User: The target is a DUF1971 domain-containing protein from Acidimicrobiales.

Target sequence: MDDGTRHGDLPDGLERARTTDEFTASTVPAGLLRTHRIATGVWGRLRVRAGRLRFVWEGDDAPPPVDLGPGDSLVVPPDRPHRVEPDTDVRFVIEFHRPPDPT

Starting minibinder: QEELEEEERRFIRRLYRRLYRGLRRRYRRNKEKFKTLEDFRKAYDEVVDEEMRKNPDKRQEIFFYAYVENLFEKIVERILKEDAQ

Predicted complex (target, then binder):
């Protein structure tokens, strides 16, 4: 059910290229827990399916952290530094979106 | 902590080399099919899938790093520079 809060909007015209396998606290890659950024031209949408996760923007003038619960999602623009702080019960995925092939 | 970060960097470098070789092979076999950046991206997705199948224990890390660390841009730039000499 998509009743959760949606933080941010994807630009019009993107396609969902790929979605990760589901992460749990024990399977999340270490790189997600440290400062990282999504590649240029690629937009992410993090979706929490169960449990809770704190999303932390980093860098100068970063917005406050966002607490996400089941059904919530958050849009991650390319090149924006961030990290996540999952709770022990979390299950979540990341969608990667990019412009469609023009040809 | 520093040892873990160094292992992560080493993993990413090894992943870069493997993805580079896979994409370069596809490009060299069929250069006329690579007209736009999206043509490279499609082939890159296939190379990433191959790596995930070959290394199931690292499937999630391969997928994550392949689309977060700008490896694609670096690989394409290298391939095109090498082709131009």
């Amino acid at each position: 059910m998509d009743d959760g809060t949606r933080h941010g909007d994807l630009p019009d015209g993107l396609e969902r290229a790929r979605t990760t396998d589901e992460f749990t606290a024990s399977t999340v890659p270490a790189g997600l827990l440290r400062t990282h950024r999504i590649a240029t031209g690629v937009w992410g949408r993090l979706r929490v399916r169960a449990g809770r996760l704190r999303f932390v923007w980093e860098g100068d003038d970063a917005p406050p952290p966002v607490d996400l619960g089941p059904g919530d999602s958050l849009v991650v623009p390319p090149d924006r530094p961030h990290r996540v702080e999952p709770d022990t019960d979390v299950r979540f995925v990341i969608e990667f979106h990019r412009p469609p092939d023009p040809t | 902590q520093e040892e873990l970060e160094e292992e992560e960097r080493r993993f990413i470098r090894r992943l870069y080399r493997r993805l580079y070789r896979g994409l370069r092979r596809r490009y060299r076999r069929n250069k006329e099919k690579f007209k736009t950046l999206e043509d490279f991206r499609k082939a890159y997705d296939e190379v990433v899938d191959e790596e995930m199948r070959k290394n199931p224990d690292k499937r999630q890390e391969i997928f994550f790093y392949a689309y977060v660390e700008n490896l694609f841009e670096k690989i394409v730039e290298r391939i095109l520079k090498e082709d131009a000499q």

Where do they meet?

Reply: Structures and binding outcomes here all come from computer prediction, with nothing measured. The binder's third helix covers the target's Phe96 and Pro29 to His36, while its second faces Arg18, Arg98 and the tail around Pro102.

User: What happens with threonine in place of the binder's Asp45?

Reply: Predicted binding is reduced. Aspartate forms a salt bridge with the target's Arg98, which uncharged threonine cannot. The variant has no reliable placement, so its contacts are unknown.

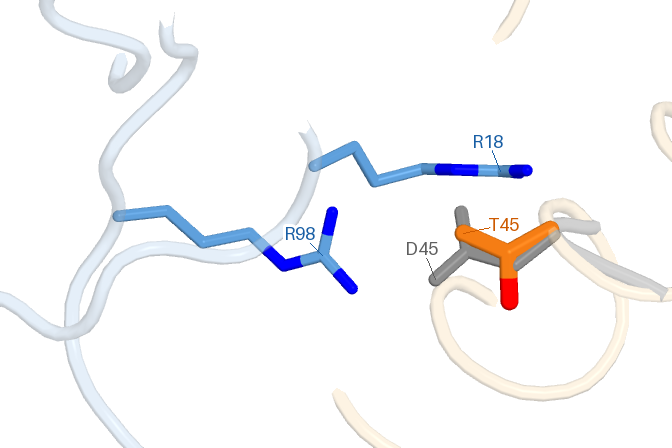
Threonine 45 (orange) overlaid on the earlier pose with aspartate (gray), near target Arg18 and Arg98 (blue). Throughout, dashed lines are the polar contacts of just the one model drawn; the text follows the consensus of the predictions, so the two can differ.

User: And glutamate in place of Asp45?

Reply: This is predicted to be neutral. The longer acid keeps the bridge to target Arg98, and binder Lys42 gains one to target Asp101. The start remains the running best.

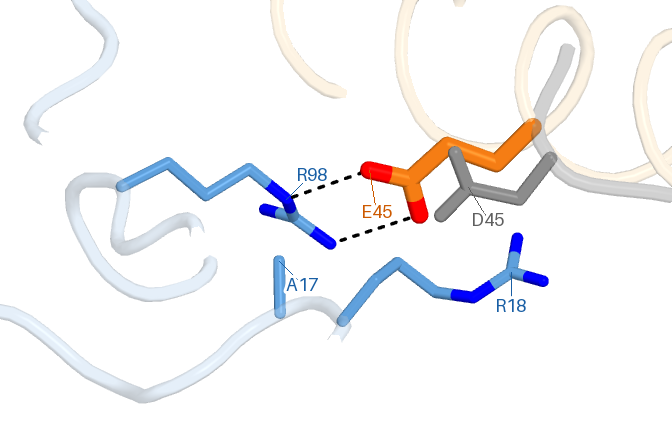
Glutamate 45 beside target Arg18 and Arg98.

User: Lysine in place of Tyr65?

Reply: The predicted effect is negative. Tyrosine rests against the target's Gly31 and hydrogen-bonds to its backbone. Flexible, charged lysine probably replaces that ring poorly, though its pose is uncertain.

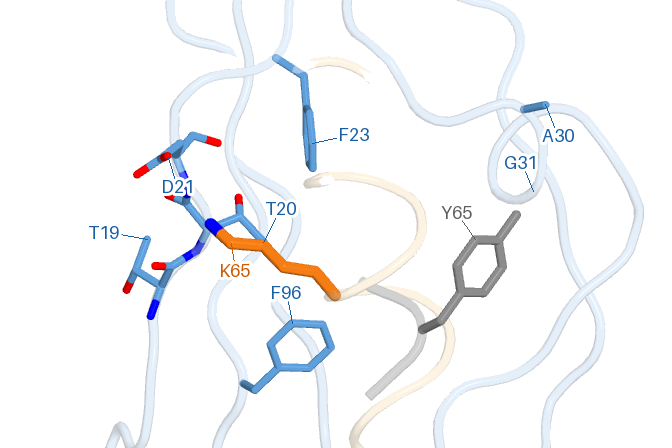
Lysine 65 overlaid on the earlier pose, with target Ala30 and Gly31.

User: Tryptophan in place of Asp39, leucine in place of Phe63 and glutamine in place of Arg78?

Reply: This variant outperforms in silico and becomes the running best. Aspartate only grazes the target's Asp101, whereas tryptophan lies against Pro102 and Thr103, plausibly because its ring suits proline. Leucine keeps target Arg18 and Thr20 but loses Thr19 and Phe96. Position 78 makes no lasting contact. No mutation can take sole credit yet.

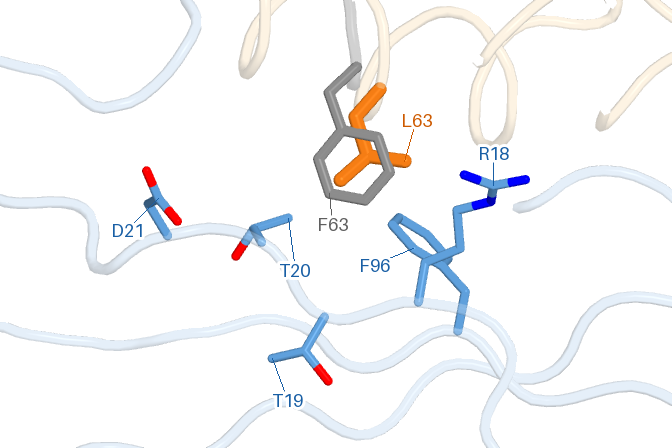
Leucine replacing Phe63 near target Arg18, Thr20 and Phe96.

User: Phenylalanine in place of Gln60?

Reply: It is predicted to be deleterious. Glutamine hydrogen-bonds to the target's Asp21, both side chain and backbone. Phenylalanine cannot, a likely cost, although its placement is unresolved.

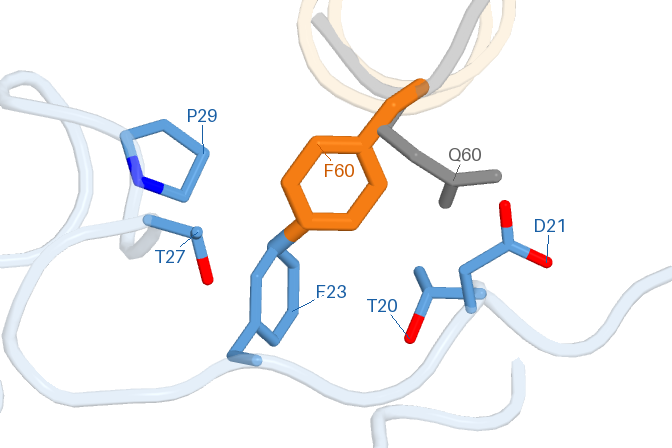
Phenylalanine 60 near target Thr20, Asp21 and Phe23.

User: Serine in place of both Glu8 and Asp45?

Reply: Predicted binding is greatly reduced, with no dependable pose. The acids pair with the target's Arg34 and Arg98 respectively, and serine can replace neither salt bridge. Either loss could matter.

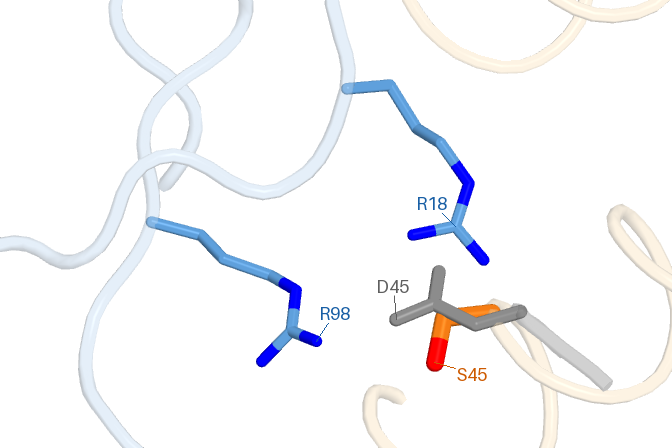
Serine 45 beside target Arg18 and Arg98.

User: Phenylalanine in place of both Asp45 and Leu63?

Reply: Predicted binding is essentially unchanged, so neither is kept. Phe45 trades the salt bridge for packing against the target's Val42 and Arg98, while Phe63 regains Thr19 and Phe96. Added packing may offset the lost charge.

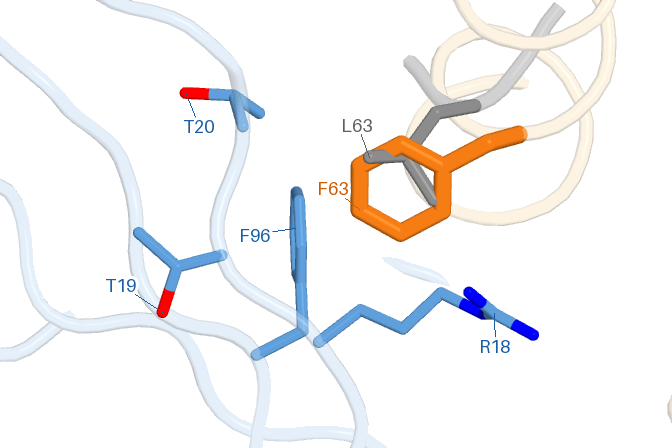
Phenylalanine 63 near target Arg18, Thr19, Thr20 and Phe96.

User: Glutamate in place of Arg59, glutamine in place of Phe64 and aspartate in place of Glu73?

Reply: The variant underperforms in silico and cannot be placed reliably. Its charge reversal removes a salt bridge to the target's Asp21, and it loses the ring covering Pro29, Gly31 and Leu32. The shorter acid may also miss Glu73's hydrogen bond to target Thr40. These effects cannot be separated.

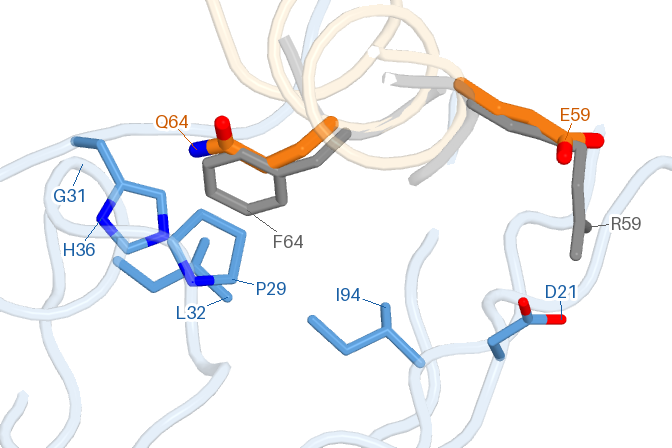
Glutamine 64 and glutamate 59 with target Asp21, Pro29 and Leu32.

User: Alanine in place of Glu32 and asparagine in place of Gln60?

Reply: The predicted effect is strongly positive, giving a new running best. Binder position 32 has no stable target contact. Asparagine keeps the hydrogen bond to the target's Asp21 backbone and adds Phe23, while binder Leu63, Phe64 and Tyr65 gain target Phe96, His36 and Pro29 respectively. The shorter amide may seat the helix better, but it is not tested alone.

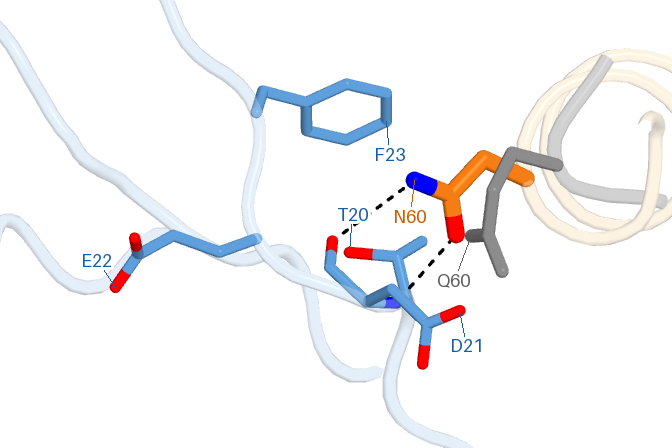
Asparagine 60 beside target Asp21 and Phe23.

User: Phenylalanine in place of Tyr67?

Reply: The mutation is predicted to be neutral and is not kept. The hydrogen bond to the target's Arg18 goes, but the ring touches Arg18, Val42 and Phe96, and the backbone still bonds to Ala39. The hydroxyl seems dispensable.

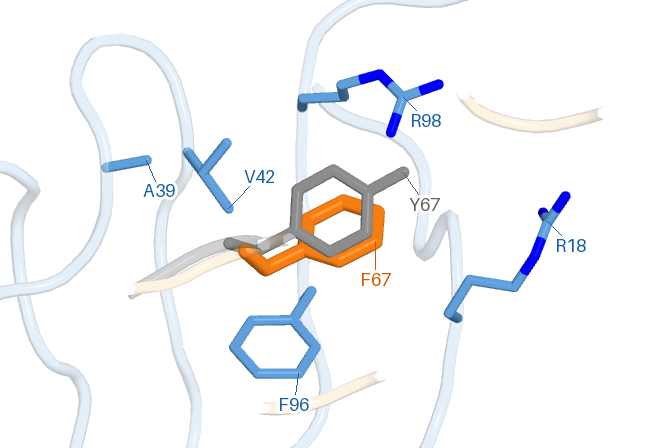
Phenylalanine 67 among target Arg18, Val42 and Phe96.

User: Methionine in place of Lys42, tryptophan in place of Asp45 and phenylalanine in place of Tyr67?

Reply: Predicted binding is sharply reduced. Methionine still touches the target's Pro102 but loses the bridge to Asp101. Tryptophan spreads across target Val42 and Phe96 to Arg98, giving up bridges to Arg18 and Arg98. Since Phe67 alone is neutral, the other mutations are likelier causes.

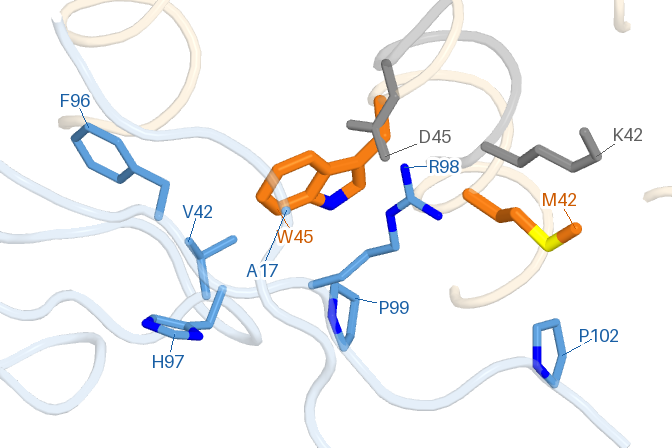
Tryptophan 45 and methionine 42 near target Phe96, Arg98 and Pro102.

User: Serine in place of Asp49 and phenylalanine in place of Tyr65?

Reply: This pair is predicted to be strongly deleterious. Serine offers the target's Arg18 only a hydrogen bond instead of a salt bridge. Phenylalanine, lacking the hydroxyl, loses the bond to target Gly31 and just brushes Pro29. Both may contribute.

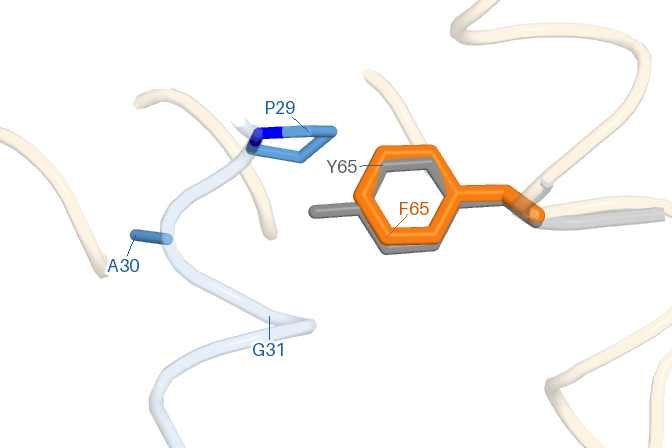
Phenylalanine 65 near target Pro29 and Gly31.

User: Glutamate in place of Asp45, on the present running best?

Reply: Predicted binding is improved, and this becomes the running best. Like aspartate here, glutamate bridges the target's Arg18 and Arg98 while sitting near the like-charged Asp101. Binder Glu8, Glu61 and Asn70 gain contacts with target Ala30, Pro29 and Thr40 respectively. The extra length may let the binder settle differently, a benefit that seems to depend on the intervening mutations.

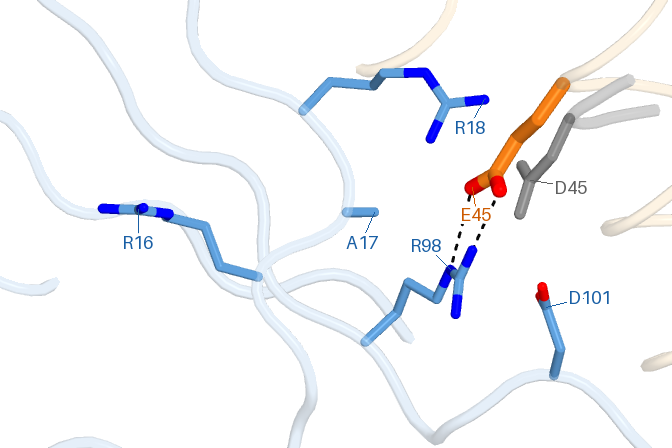
Glutamate 45 with target Arg18, Arg98 and Asp101.

User: Tryptophan in place of Val68?

Reply: The predicted effect is negligible, so valine stays. Tryptophan touches the target's His36 instead of Arg37 and Ile38, apparently an even exchange.

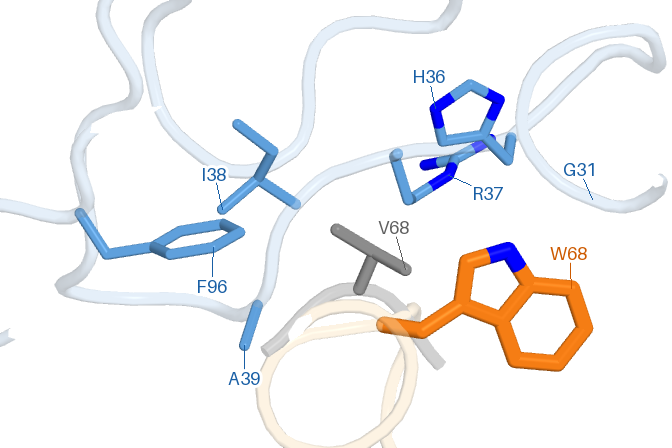
Tryptophan 68 near target His36, Arg37 and Ile38.

User: Isoleucine in place of Glu61?

Reply: It underperforms badly in silico. Both residues touch the target's Pro29, but the binder adopts a different pose. That contact does not explain why.

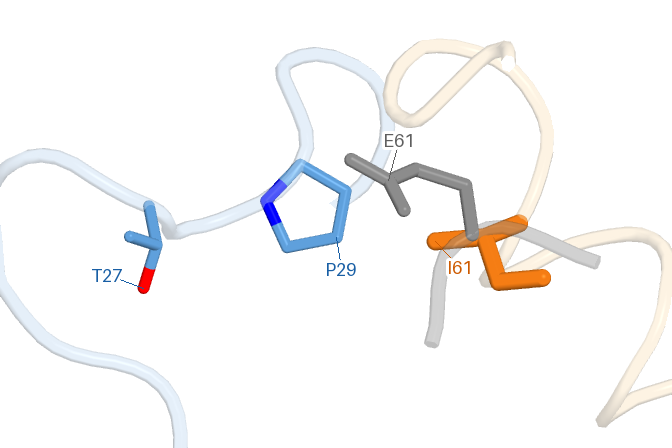
Isoleucine 61 beside target Thr27 and Pro29.

User: Tyrosine in place of Phe64, phenylalanine in place of Tyr65 and tryptophan in place of Asn70?

Reply: The predicted effect is negative. Tyr64 keeps the target's Leu32 and His36 but loses Pro29, Gly31 and Ile94, perhaps because its hydroxyl fits that nonpolar patch poorly. Phe65 again lacks the bond to target Gly31, and Trp70 exchanges target Ala39 and Thr40 for Arg37. No single cause is isolated.

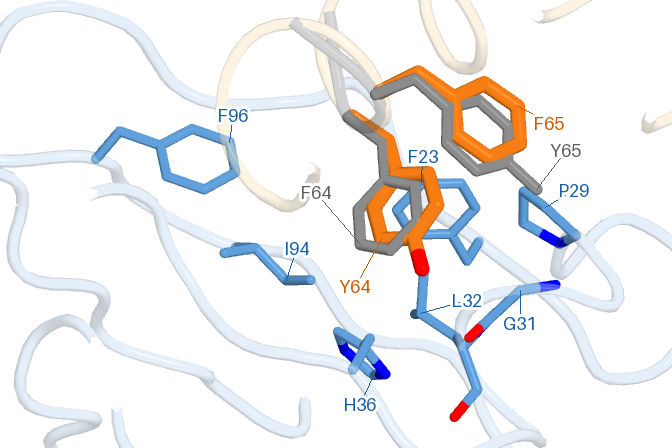
Tyrosine 64 and phenylalanine 65 with target Pro29, Gly31, Leu32 and His36.

User: Aspartate in place of Trp39?

Reply: Predicted binding is greatly reduced. Tryptophan's contact with the target's Pro102 vanishes, as does binder Lys42's. This lone reversal supports a real role for the large ring in holding the target's tail.

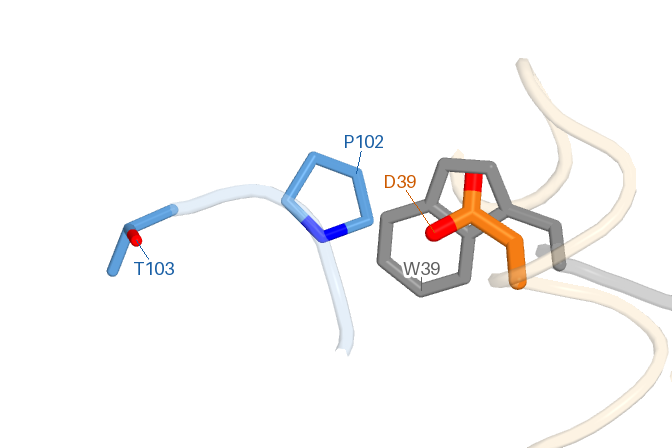
Aspartate 39 near target Pro102 and Thr103.

User: Glutamine in place of both Glu8 and Asp49, with phenylalanine in place of Trp39?

Reply: The combination is predicted to be highly deleterious. Gln8 keeps only a hydrogen bond to the target's Arg34, and Gln49 hardly reaches Arg18, so both salt bridges go. The smaller Phe39 loses target Pro102. Any of these could contribute.

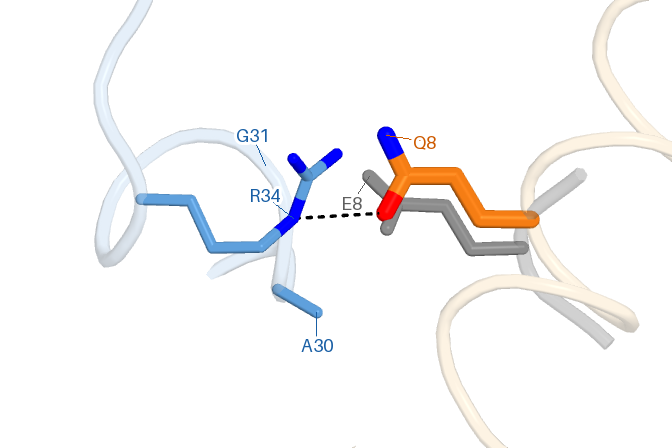
Glutamine 8 near target Ala30, Gly31 and Arg34.

User: Which design is best overall?

Reply: The one carrying Ala32, Trp39, Glu45, Asn60, Leu63 and Gln78. It far outperforms the start in silico, with a confidently modelled interface.

Final sequence: QEELEEEERRFIRRLYRRLYRGLRRRYRRNKAKFKTLEWFRKAYEEVVDEEMRKNPDKRNEILFYAYVENLFEKIVEQILKEDAQ

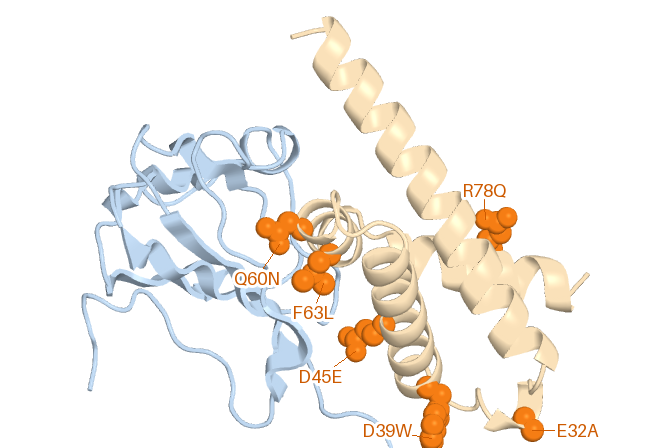
The final complex, with the target pale blue, the binder pale orange and mutated side chains as orange spheres.

User: What does this target want from a binder?

Reply: The predictions favor acids facing its arginines: binder Glu45 between Arg18 and Arg98, Asp49 at Arg18, and Glu8 at Arg34. They also favor binder Arg59 and a small amide at 60 beside target Asp21, and tryptophan at 39 with Lys42 against target Pro102.

On the binder's third helix, they favor Phe64 over the target's nonpolar patch around Leu32, Tyr65 bonding to target Gly31, and either tyrosine or phenylalanine at 67 against target Phe96. Position 68 tolerates extra bulk. Support for binder positions 8, 42, 49, 59 and 64, and for asparagine at 60, comes only from combined mutations.

The predictions argue against aspartate at 39, small uncharged residues at 45, phenylalanine at 60, isoleucine at 61 and lysine at 65.